The binder covers a patch of strands, their adjoining loops and a little helix on a DUF167 domain-containing protein from Thiorhodospira sibirica. It is an antibody Fv, numbered sequentially along each of its heavy and light chains. Every structure and binding outcome here is computed, and none is measured.

Target sequence: MNPNSTATAATPLPPFLVSRDAQMLLYIRVQPRASRDKIAGRFGERLKICITAPPVDGAANEHLLCFIARHCKVARRDVALLQGNSSRDKTIALPVTADFSALLAFA

Starting design: VH: QVQLQQWGAGLLKPSETLSLTCAVYGVSVTRRSLYWIRQPPGKGLEWIGEILGNGITFYNPSLKSRVTISVDTSKNQFSLKLSSVTAADTAVYYCARSKPVKTPSGVIALGIWGQGTMVTVSS VL: DIQMTQSPSSLSASVGDRVTITCRASQSIGIRLNWYQQKPGKAPKLLIYAADRLQSGVPSRFSGSGSGTDFTLTISSLQPEDFATYYCQQTLQIQSTFGQGTKLEIK

Predicted starting complex, target first:
Amino acid sequence: MNPNSTATAATPLPPFLVSRDAQMLLYIRVQPRASRDKIAGRFGERLKICITAPPVDGAANEHLLCFIARHCKVARRDVALLQGNSSRDKTIALPVTADFSALLAFA
Amino acid sequence: QVQLQQWGAGLLKPSETLSLTCAVYGVSVTRRSLYWIRQPPGKGLEWIGEILGNGITFYNPSLKSRVTISVDTSKNQFSLKLSSVTAADTAVYYCARSKPVKTPSGVIALGIWGQGTMVTVSS
Amino acid sequence: DIQMTQSPSSLSASVGDRVTITCRASQSIGIRLNWYQQKPGKAPKLLIYAADRLQSGVPSRFSGSGSGTDFTLTISSLQPEDFATYYCQQTLQIQSTFGQGTKLEIK
């Protein structure tokens, strides 16, 4: 990004993305055992994400974090599950340097 | 240089509300995440909660019903309120501020701490 | 909750000794581990962040290592001013947790 460029037309972040220091928090609703992996759109203040993995906490969570890492173009180790280990409502941490375009398509 | 200075009443009776204030010097109070941490006498550190620059808060689930963290941008201060105190709330309370961290993992680290306030809840 | 267990709970050492303190997480936290030093009557002071990154102003005799569940703080040549209690902290979850502390006494 050009440091001298000003992006004065930026809209506020959608409710499912929250800046926290050097992290971006992603608020999601997970639907496991879906027919395919996809970003399904807004679900209230969360982003609904469908994953094919069975609803086994460790397996479903790992599948989800890999899906998010791929779509945001970051290494898996840079994606962290902050809250919701056993819940469909999850909070994910991403670096602020991630590519958020796939998520922002649903803003 | 960034500094935190905290104050508040140090002696409370059961059922009262603990109220502490932390002033942020050298940088805007909204610039980075801010924290309250406590340490009971002779024990370790316990995370109470966090407030972000946009006002979003996160609280320790064991305290969530009783804790409020807020910011006063006009005074560059943030505060802790803990209602319905008991002897179990006796501790040194610290405010703290995150440091800039440029690791790919987005680690949060508490780089600057207030001096601490001893709060004693009488029995 | 992620529980953090430190070992030993206390130790005594002489000036010049190499000192090692360990911290174990109840589940993997990657490198999301900080170390703090606390002297009597004082606030904690950040020493190491992200498992192995030295905080500015901290002497190079302090180092950190580890990832996943097992972490180590090392003081390569103990100095008299290193008398303190040391705490680890996980920052994977929003509700971070600290180890119970290791008290280091200088003979």

Each step is compared with the working design, the best so far, which is initially the starting design.

## Step 1: Heavy 52

Q: Is predicted binding increased, decreased or unchanged by heavy Leu52Asn?

A: Greatly decreased. In CDR-H2, Leu52 rests against target Arg20, but the Asn variant cannot be reliably placed on the target. Arginine has a hydrocarbon stem beneath its charged tip, which probably suits leucine better than a short, polar amide. Leu52 stays.

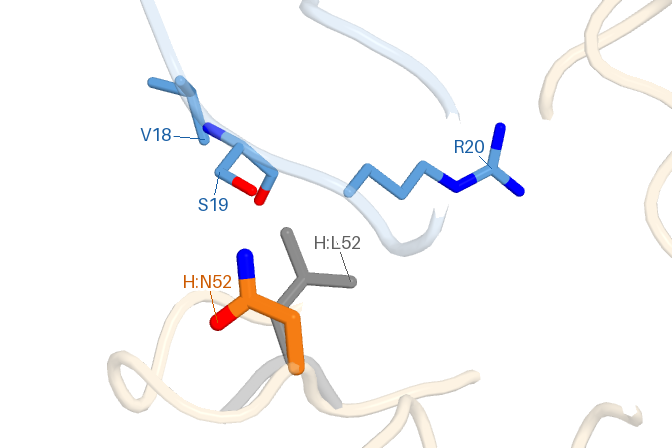
Heavy Leu52Asn laid onto the earlier pose near target Val18, Ser19 and Arg20, with the old side chain gray, the new one orange and target residues blue. These views use one predicted model apiece and draw its polar contacts as dashes; only those that persist from model to model count as bonds in the text.

## Step 2: Heavy 58 and 98

Q: How would heavy Phe58Leu + Ser98Asn change the modelled interaction?

A: They would weaken it sharply. Phe58 in CDR-H2 covers target Leu25, and Ser98 in CDR-H3 hydrogen-bonds to target Asp21. The variant has no dependable binding arrangement. Less nonpolar cover or a misplaced hydrogen-bond donor could be responsible, and neither replacement is kept.

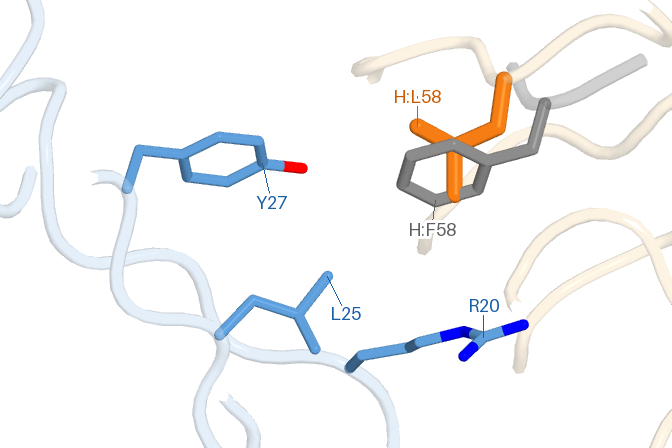
Heavy Phe58Leu with target Arg20, Leu25 and Tyr27.

## Step 3: Heavy 98 and light 92

Q: Does heavy Ser98Arg + light Leu92Ile hurt predicted binding?

A: Yes, badly. Heavy Ser98 bonds to target Asp21, while light Leu92 in CDR-L3 only grazes target Ala80, Leu81 and Leu82. No convincing complex emerges with the pair, which is dropped. Arginine complements aspartate in charge but may be too long for a serine's place, although Ile92 could also contribute.

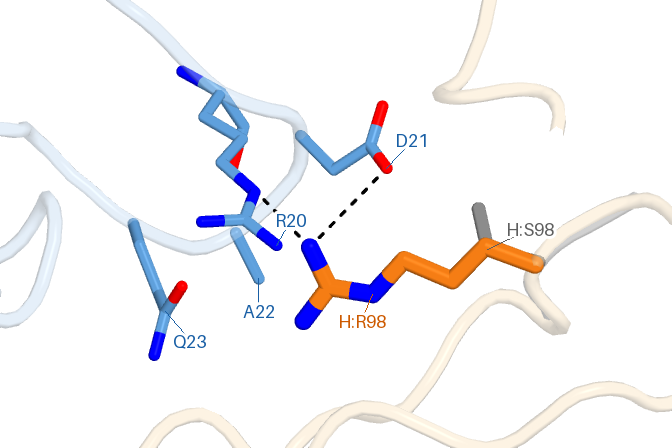
Heavy Ser98Arg with target Arg20, Asp21, Ala22 and Gln23.

## Step 4: Heavy 33 and 106

Q: How does heavy Ser33Asn + Gly106Tyr change predicted affinity?

A: It probably lowers it. In CDR-H1, Asn33 retains serine's backbone and side-chain hydrogen bonds to target Asp21 and presses closer. In CDR-H3, Tyr106 retains glycine's backbone bond to target Gln23 and adds contact with target Asp78. These contacts do not explain the decline, and both replacements are discarded.

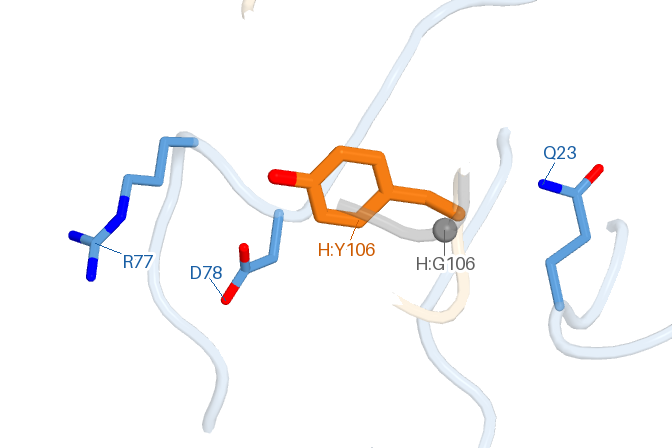
Heavy Gly106Tyr with target Gln23, Arg77 and Asp78.

## Step 5: Heavy 33 and 98

Q: Does heavy Ser33Asn + Ser98Asp give a better, worse or equivalent predicted binder?

A: A far worse one. Both serines hydrogen-bond to target Asp21, and without them the binder's placement is uncertain. Asp98 would set one negative charge beside another, a plausible cause, though it is not tested alone. The serines remain.

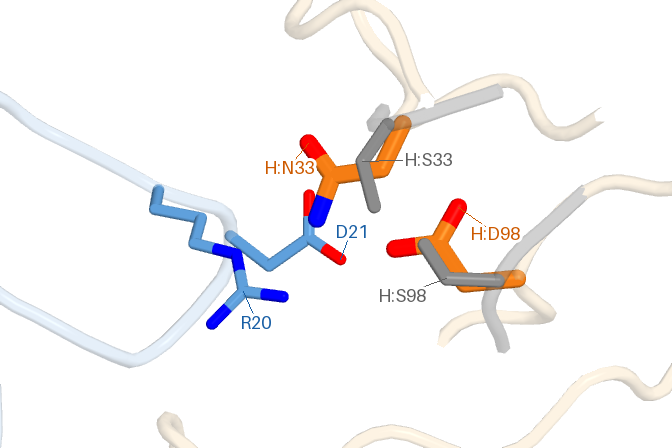
Heavy Ser33Asn + Ser98Asp laid onto the earlier pose near target Arg20 and Asp21.

## Step 6: Heavy 104 and light 94

Q: Is heavy Pro104Ser + light Ile94Leu expected to enhance or reduce affinity?

A: It is expected to enhance it. Heavy Pro104 in CDR-H3 only brushes target Asp78 and Pro95, whereas serine's hydroxyl hydrogen-bonds to Asp78. Light Leu94 in CDR-L3 keeps isoleucine's contacts with target Leu82 and Gln83 and also reaches target Arg20. Either change might supply the gain, and both enter the working design.

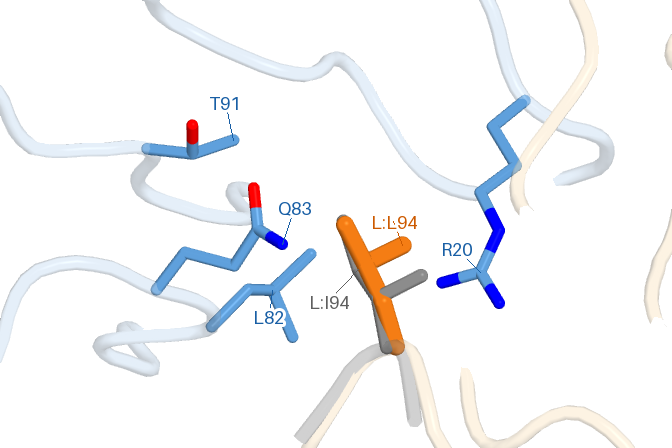
Light Ile94Leu with target Arg20, Leu82, Gln83 and Thr91.

## Step 7: Heavy 32 and 106

Q: Does modelled binding rise, fall or hold with heavy Arg32His + Gly106Leu?

A: It falls. His32 in CDR-H1, like the arginine, only skims target Asp21. Leu106 lies against target Gln23, Asp78, Val79, Ala93 and Leu94, but glycine's backbone bond to Gln23 disappears, as does the contact between light Leu94 and target Arg20. Extra bulk may shift the loop, or the lost positive charge may matter. The pair is set aside.

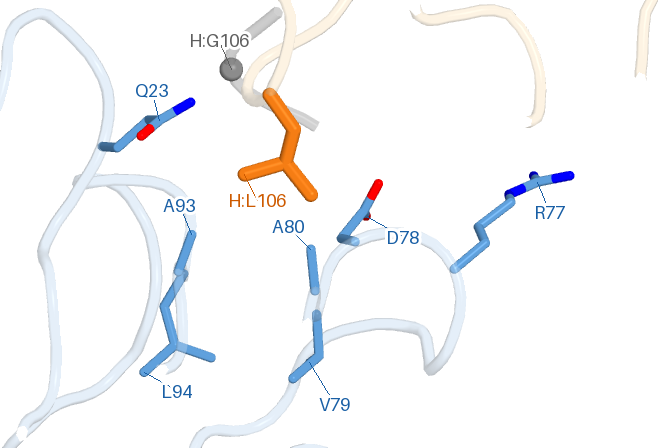
Heavy Gly106Leu with target Gln23, Asp78, Val79, Ala93 and Leu94 among the residues drawn.

## Step 8: Light 94

Q: How would light Leu94Phe change the predicted interaction?

A: It would weaken it. The ring keeps leucine's contacts with target Arg20, Leu82 and Gln83 and extends to target Leu25 and Thr91. Touching more of the target is no benefit here, perhaps because a broad, rigid ring fits less comfortably. Leu94 is retained.

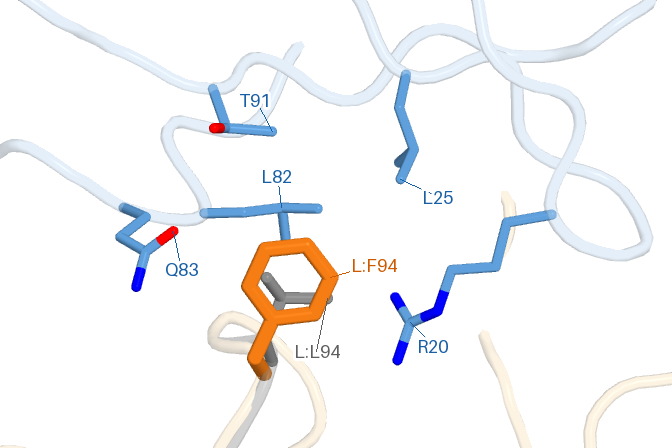
Light Leu94Phe with target Arg20, Leu25, Leu82, Gln83 and Thr91.

## Step 9: Light 94

Q: Does light Leu94Gln hurt binding in the prediction?

A: Yes, severely. Leucine nestles against target Arg20, Leu82 and Gln83, while the glutamine variant yields no trustworthy complex and is dropped. Together with the Phe result, this suggests a site that prefers a medium-sized, nonpolar side chain.

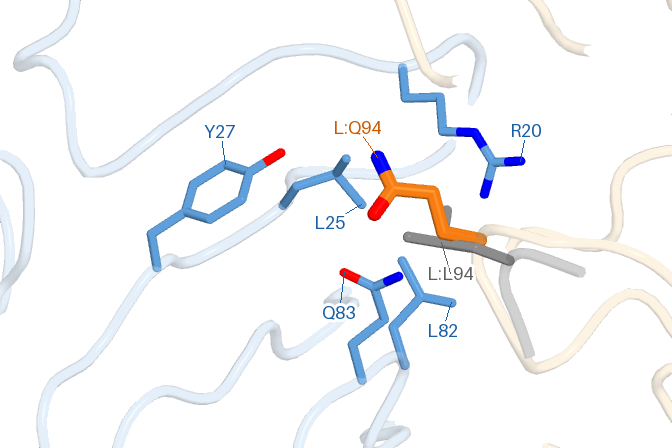
Light Leu94Gln with target Arg20, Leu25, Tyr27, Leu82 and Gln83.

## Step 10: Heavy 50 and 108

Q: What does heavy Glu50Gln + Ile108Asp do to computed affinity?

A: It probably lowers it a great deal. Glu50 in CDR-H2 forms a salt bridge with target Arg20, and Ile108 in CDR-H3 leans on target Arg20 and Gln23. The variant finds no reliable position. It both neutralizes the bridge's acid and puts charge in a nonpolar spot, so the blame cannot be divided. Neither replacement is kept.

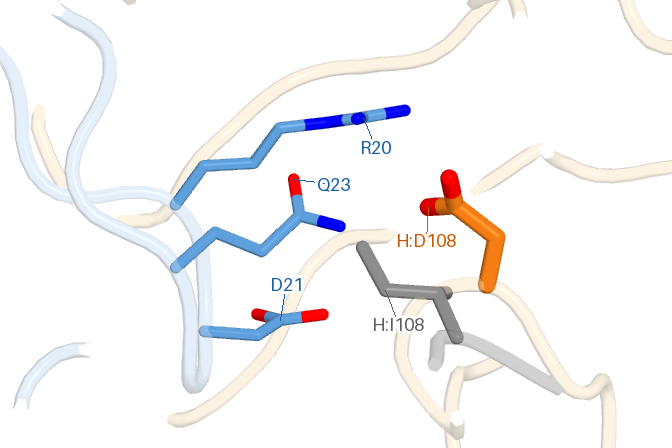
Heavy Ile108Asp laid onto the earlier pose near target Arg20, Asp21 and Gln23.

## Step 11: Heavy 101 and light 92

Q: Evaluate heavy Val101Ser + light Leu92Phe: is the predicted binder better, worse or equivalent?

A: Worse. Local contacts hardly change: heavy 101 in CDR-H3 still grazes target Ala22, and light 92 still meets target Ala80. Elsewhere, light Leu94 gains a backbone hydrogen bond with target Leu82, but heavy Ser104 loses its bond to target Asp78, and heavy Ile108 and light Leu94 leave target Arg20. These indirect losses may explain the result, and the pair is rejected.

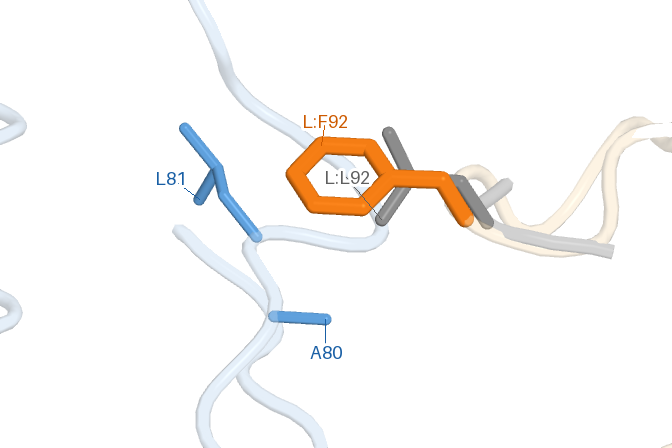
Light Leu92Phe with target Ala80 and Leu81.

## Step 12: Heavy 33

Q: Is heavy Ser33Asn alone expected to be affinity-enhancing or affinity-reducing?

A: It is expected to be reducing. Asn33 sits against target Arg20 and Asp21 without serine's hydrogen bonds to Asp21, and the bond from heavy Ser104 to target Asp78 also goes. Asn33 keeps its bonds in step 4, which also declines, so size may be the shared difficulty. Ser33 stays.

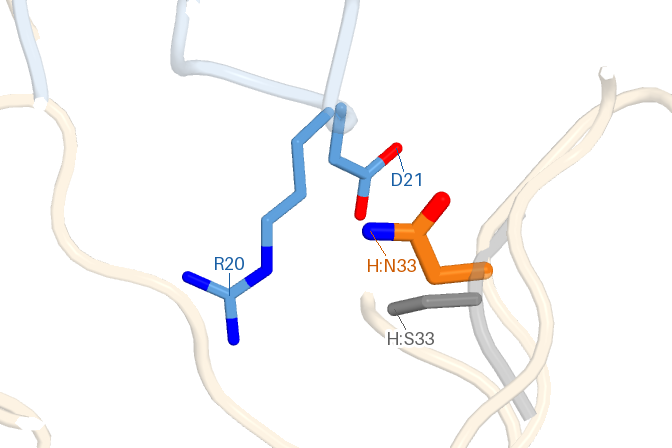
Heavy Ser33Asn with target Arg20 and Asp21.

## Step 13: Light 93

Q: Is computed binding increased, decreased or unchanged by light Gln93Arg?

A: Increased. Gln93 in CDR-L3 makes only glancing contact with target Leu82, whereas arginine hydrogen-bonds to the backbone of target Leu81. Its length and donor-rich tip probably help it reach that strand. The gain comes even though light Leu94 loses touch with target Arg20. Arg93 joins the working design.

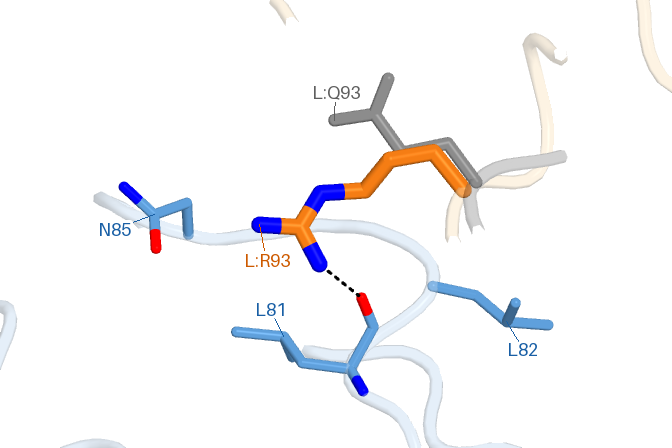
Light Gln93Arg with target Leu81, Leu82 and Asn85.

## Step 14: Heavy 52

Q: How would heavy Leu52Phe alter the modelled interaction?

A: It would weaken it greatly. Phenylalanine spreads from target Arg20 onto Ser19 and Asp21, and heavy Arg32 gains a salt bridge with that aspartate. However, heavy Ile108 loses contact with target Arg20 and Asp21. With the Asn result, this suggests that both leucine's size and its nonpolar character matter. Leu52 remains.

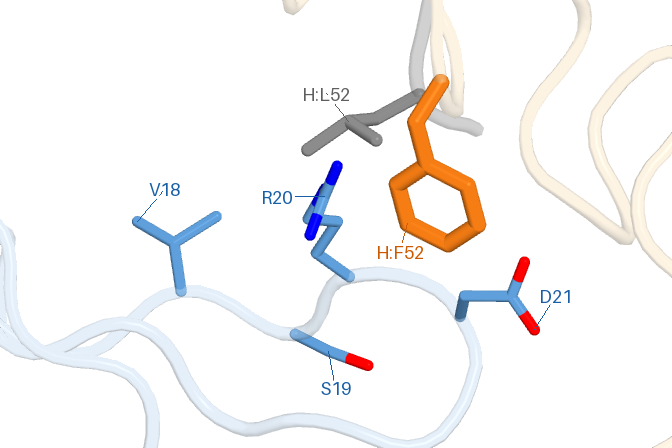
Heavy Leu52Phe with target Val18, Ser19, Arg20 and Asp21.

## Step 15: Heavy 105

Q: Does heavy Ser105Asp hurt predicted binding?

A: Yes, it does. Either side chain at this CDR-H3 position lies just within reach of target Asp78, so contacts alone give no explanation. Repulsion between the acids is plausible, since charges act without close contact. Ser105 is kept.

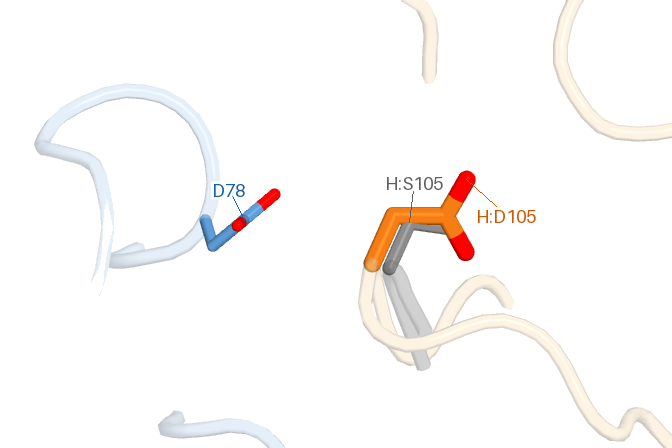
Heavy Ser105Asp with target Asp78.

## Step 16: Heavy 50

Q: How does heavy Glu50Lys change modelled affinity?

A: It probably lowers it steeply. Glu50 pairs with target Arg20, and the lysine variant has no credible docked arrangement. Reversing the charge presumably trades attraction for repulsion, consistent with the decline when Gln50 appears in step 10. Glu50 stays.

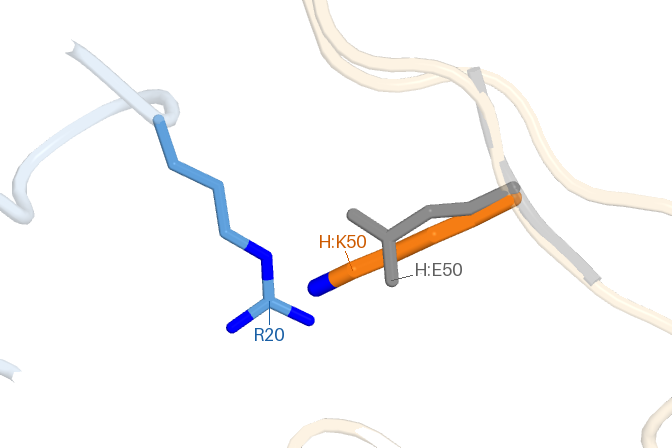
Heavy Glu50Lys laid onto the earlier pose near target Arg20.

## Step 17: Heavy 32

Q: Does heavy Arg32Ser make a better, worse or equivalent binder in the prediction?

A: A much worse one. Arg32 has only marginal contact with target Asp21, yet the serine variant cannot be placed with confidence. That contact hardly accounts for so large an effect. Arginine may attract the aspartate from a distance or support its own loop, and it is retained.

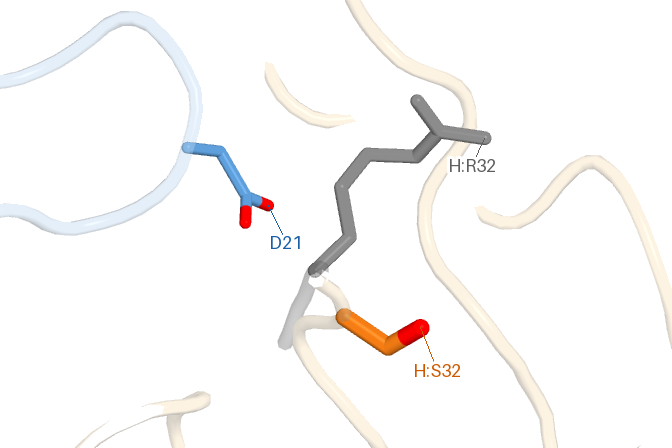
Heavy Arg32Ser laid onto the earlier pose near target Asp21.

## Step 18: Heavy 108 and light 94

Q: Is heavy Ile108Arg + light Leu94Met expected to enhance or reduce affinity?

A: It is expected to reduce it sharply. Heavy Ile108 fits against target Arg20, Asp21 and Gln23, while arginine keeps only the Arg20 contact and brings like charges together. Heavy Gly106 loses its backbone bond to target Gln23, although heavy Ser104 now bonds to that residue and meets target Pro95. Light Met94 preserves leucine's contacts with target Leu82 and Gln83, including the backbone bond to Leu82. Arg108 is therefore the likelier cause, though it is not isolated. Both are discarded.

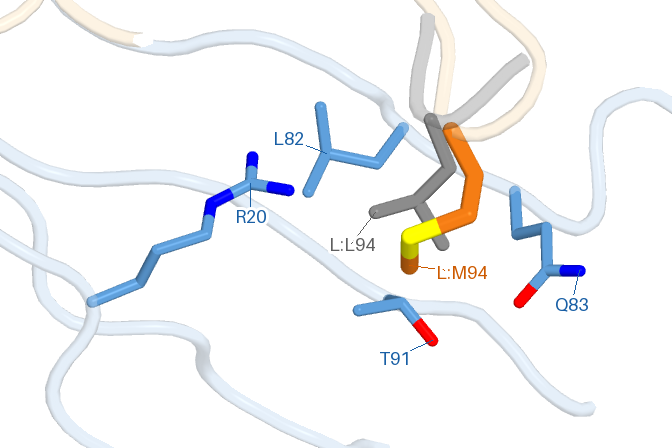
Light Leu94Met with target Arg20, Leu82, Gln83 and Thr91.

## What the target favors

The best design comes from step 13 and carries heavy Pro104Ser and light Gln93Arg + Ile94Leu. It is predicted to bind far better than the start, with moderate confidence in its modelled interface.

Final design: VH: QVQLQQWGAGLLKPSETLSLTCAVYGVSVTRRSLYWIRQPPGKGLEWIGEILGNGITFYNPSLKSRVTISVDTSKNQFSLKLSSVTAADTAVYYCARSKPVKTSSGVIALGIWGQGTMVTVSS VL: DIQMTQSPSSLSASVGDRVTITCRASQSIGIRLNWYQQKPGKAPKLLIYAADRLQSGVPSRFSGSGSGTDFTLTISSLQPEDFATYYCQQTLRLQSTFGQGTKLEIK

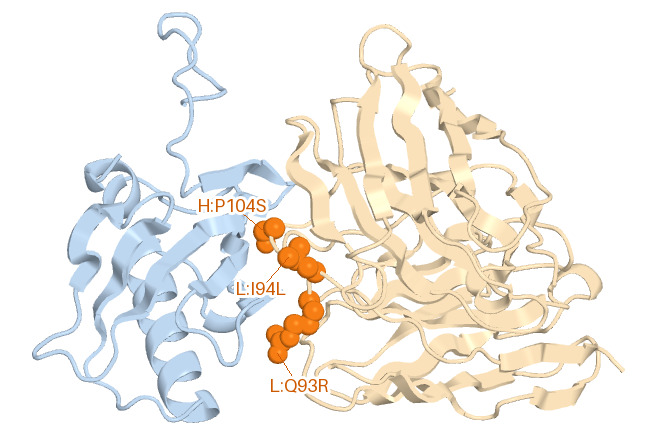
The whole final complex, with the target pale blue, the binder pale orange and side chains that differ from the start as orange spheres.

The predictions favor a close fit around target Arg20 and Asp21. Arg20 is best served by an acid at heavy 50 and medium-sized aliphatic residues at heavy 52 and 108. Asp21 takes hydrogen bonds from small serines at heavy 33 and 98, with heavy Arg32 preferred nearby. The evidence for positions 98 and 108 comes only from paired replacements.

Around this center, heavy Ile56 and Phe58 cover target Val18 and Leu25, and the backbone of heavy Gly106 bonds to target Gln23. Heavy Ser104 arrives in an improving pair, but its bond to target Asp78 is not among the final contacts.

On the light chain, the predictions favor leucines at 92 and 94 against target Ala80, Leu82 and Gln83, and a long donor, Arg93, reaching the backbone of target Leu81. Light Arg32, never varied, bonds to the backbone of target Arg77.

The predictions argue against positive charge beside target Arg20, acids near target Asp21 or Asp78, and amides or aromatic rings at heavy 52 and light 94, even where a ring touches more of the target.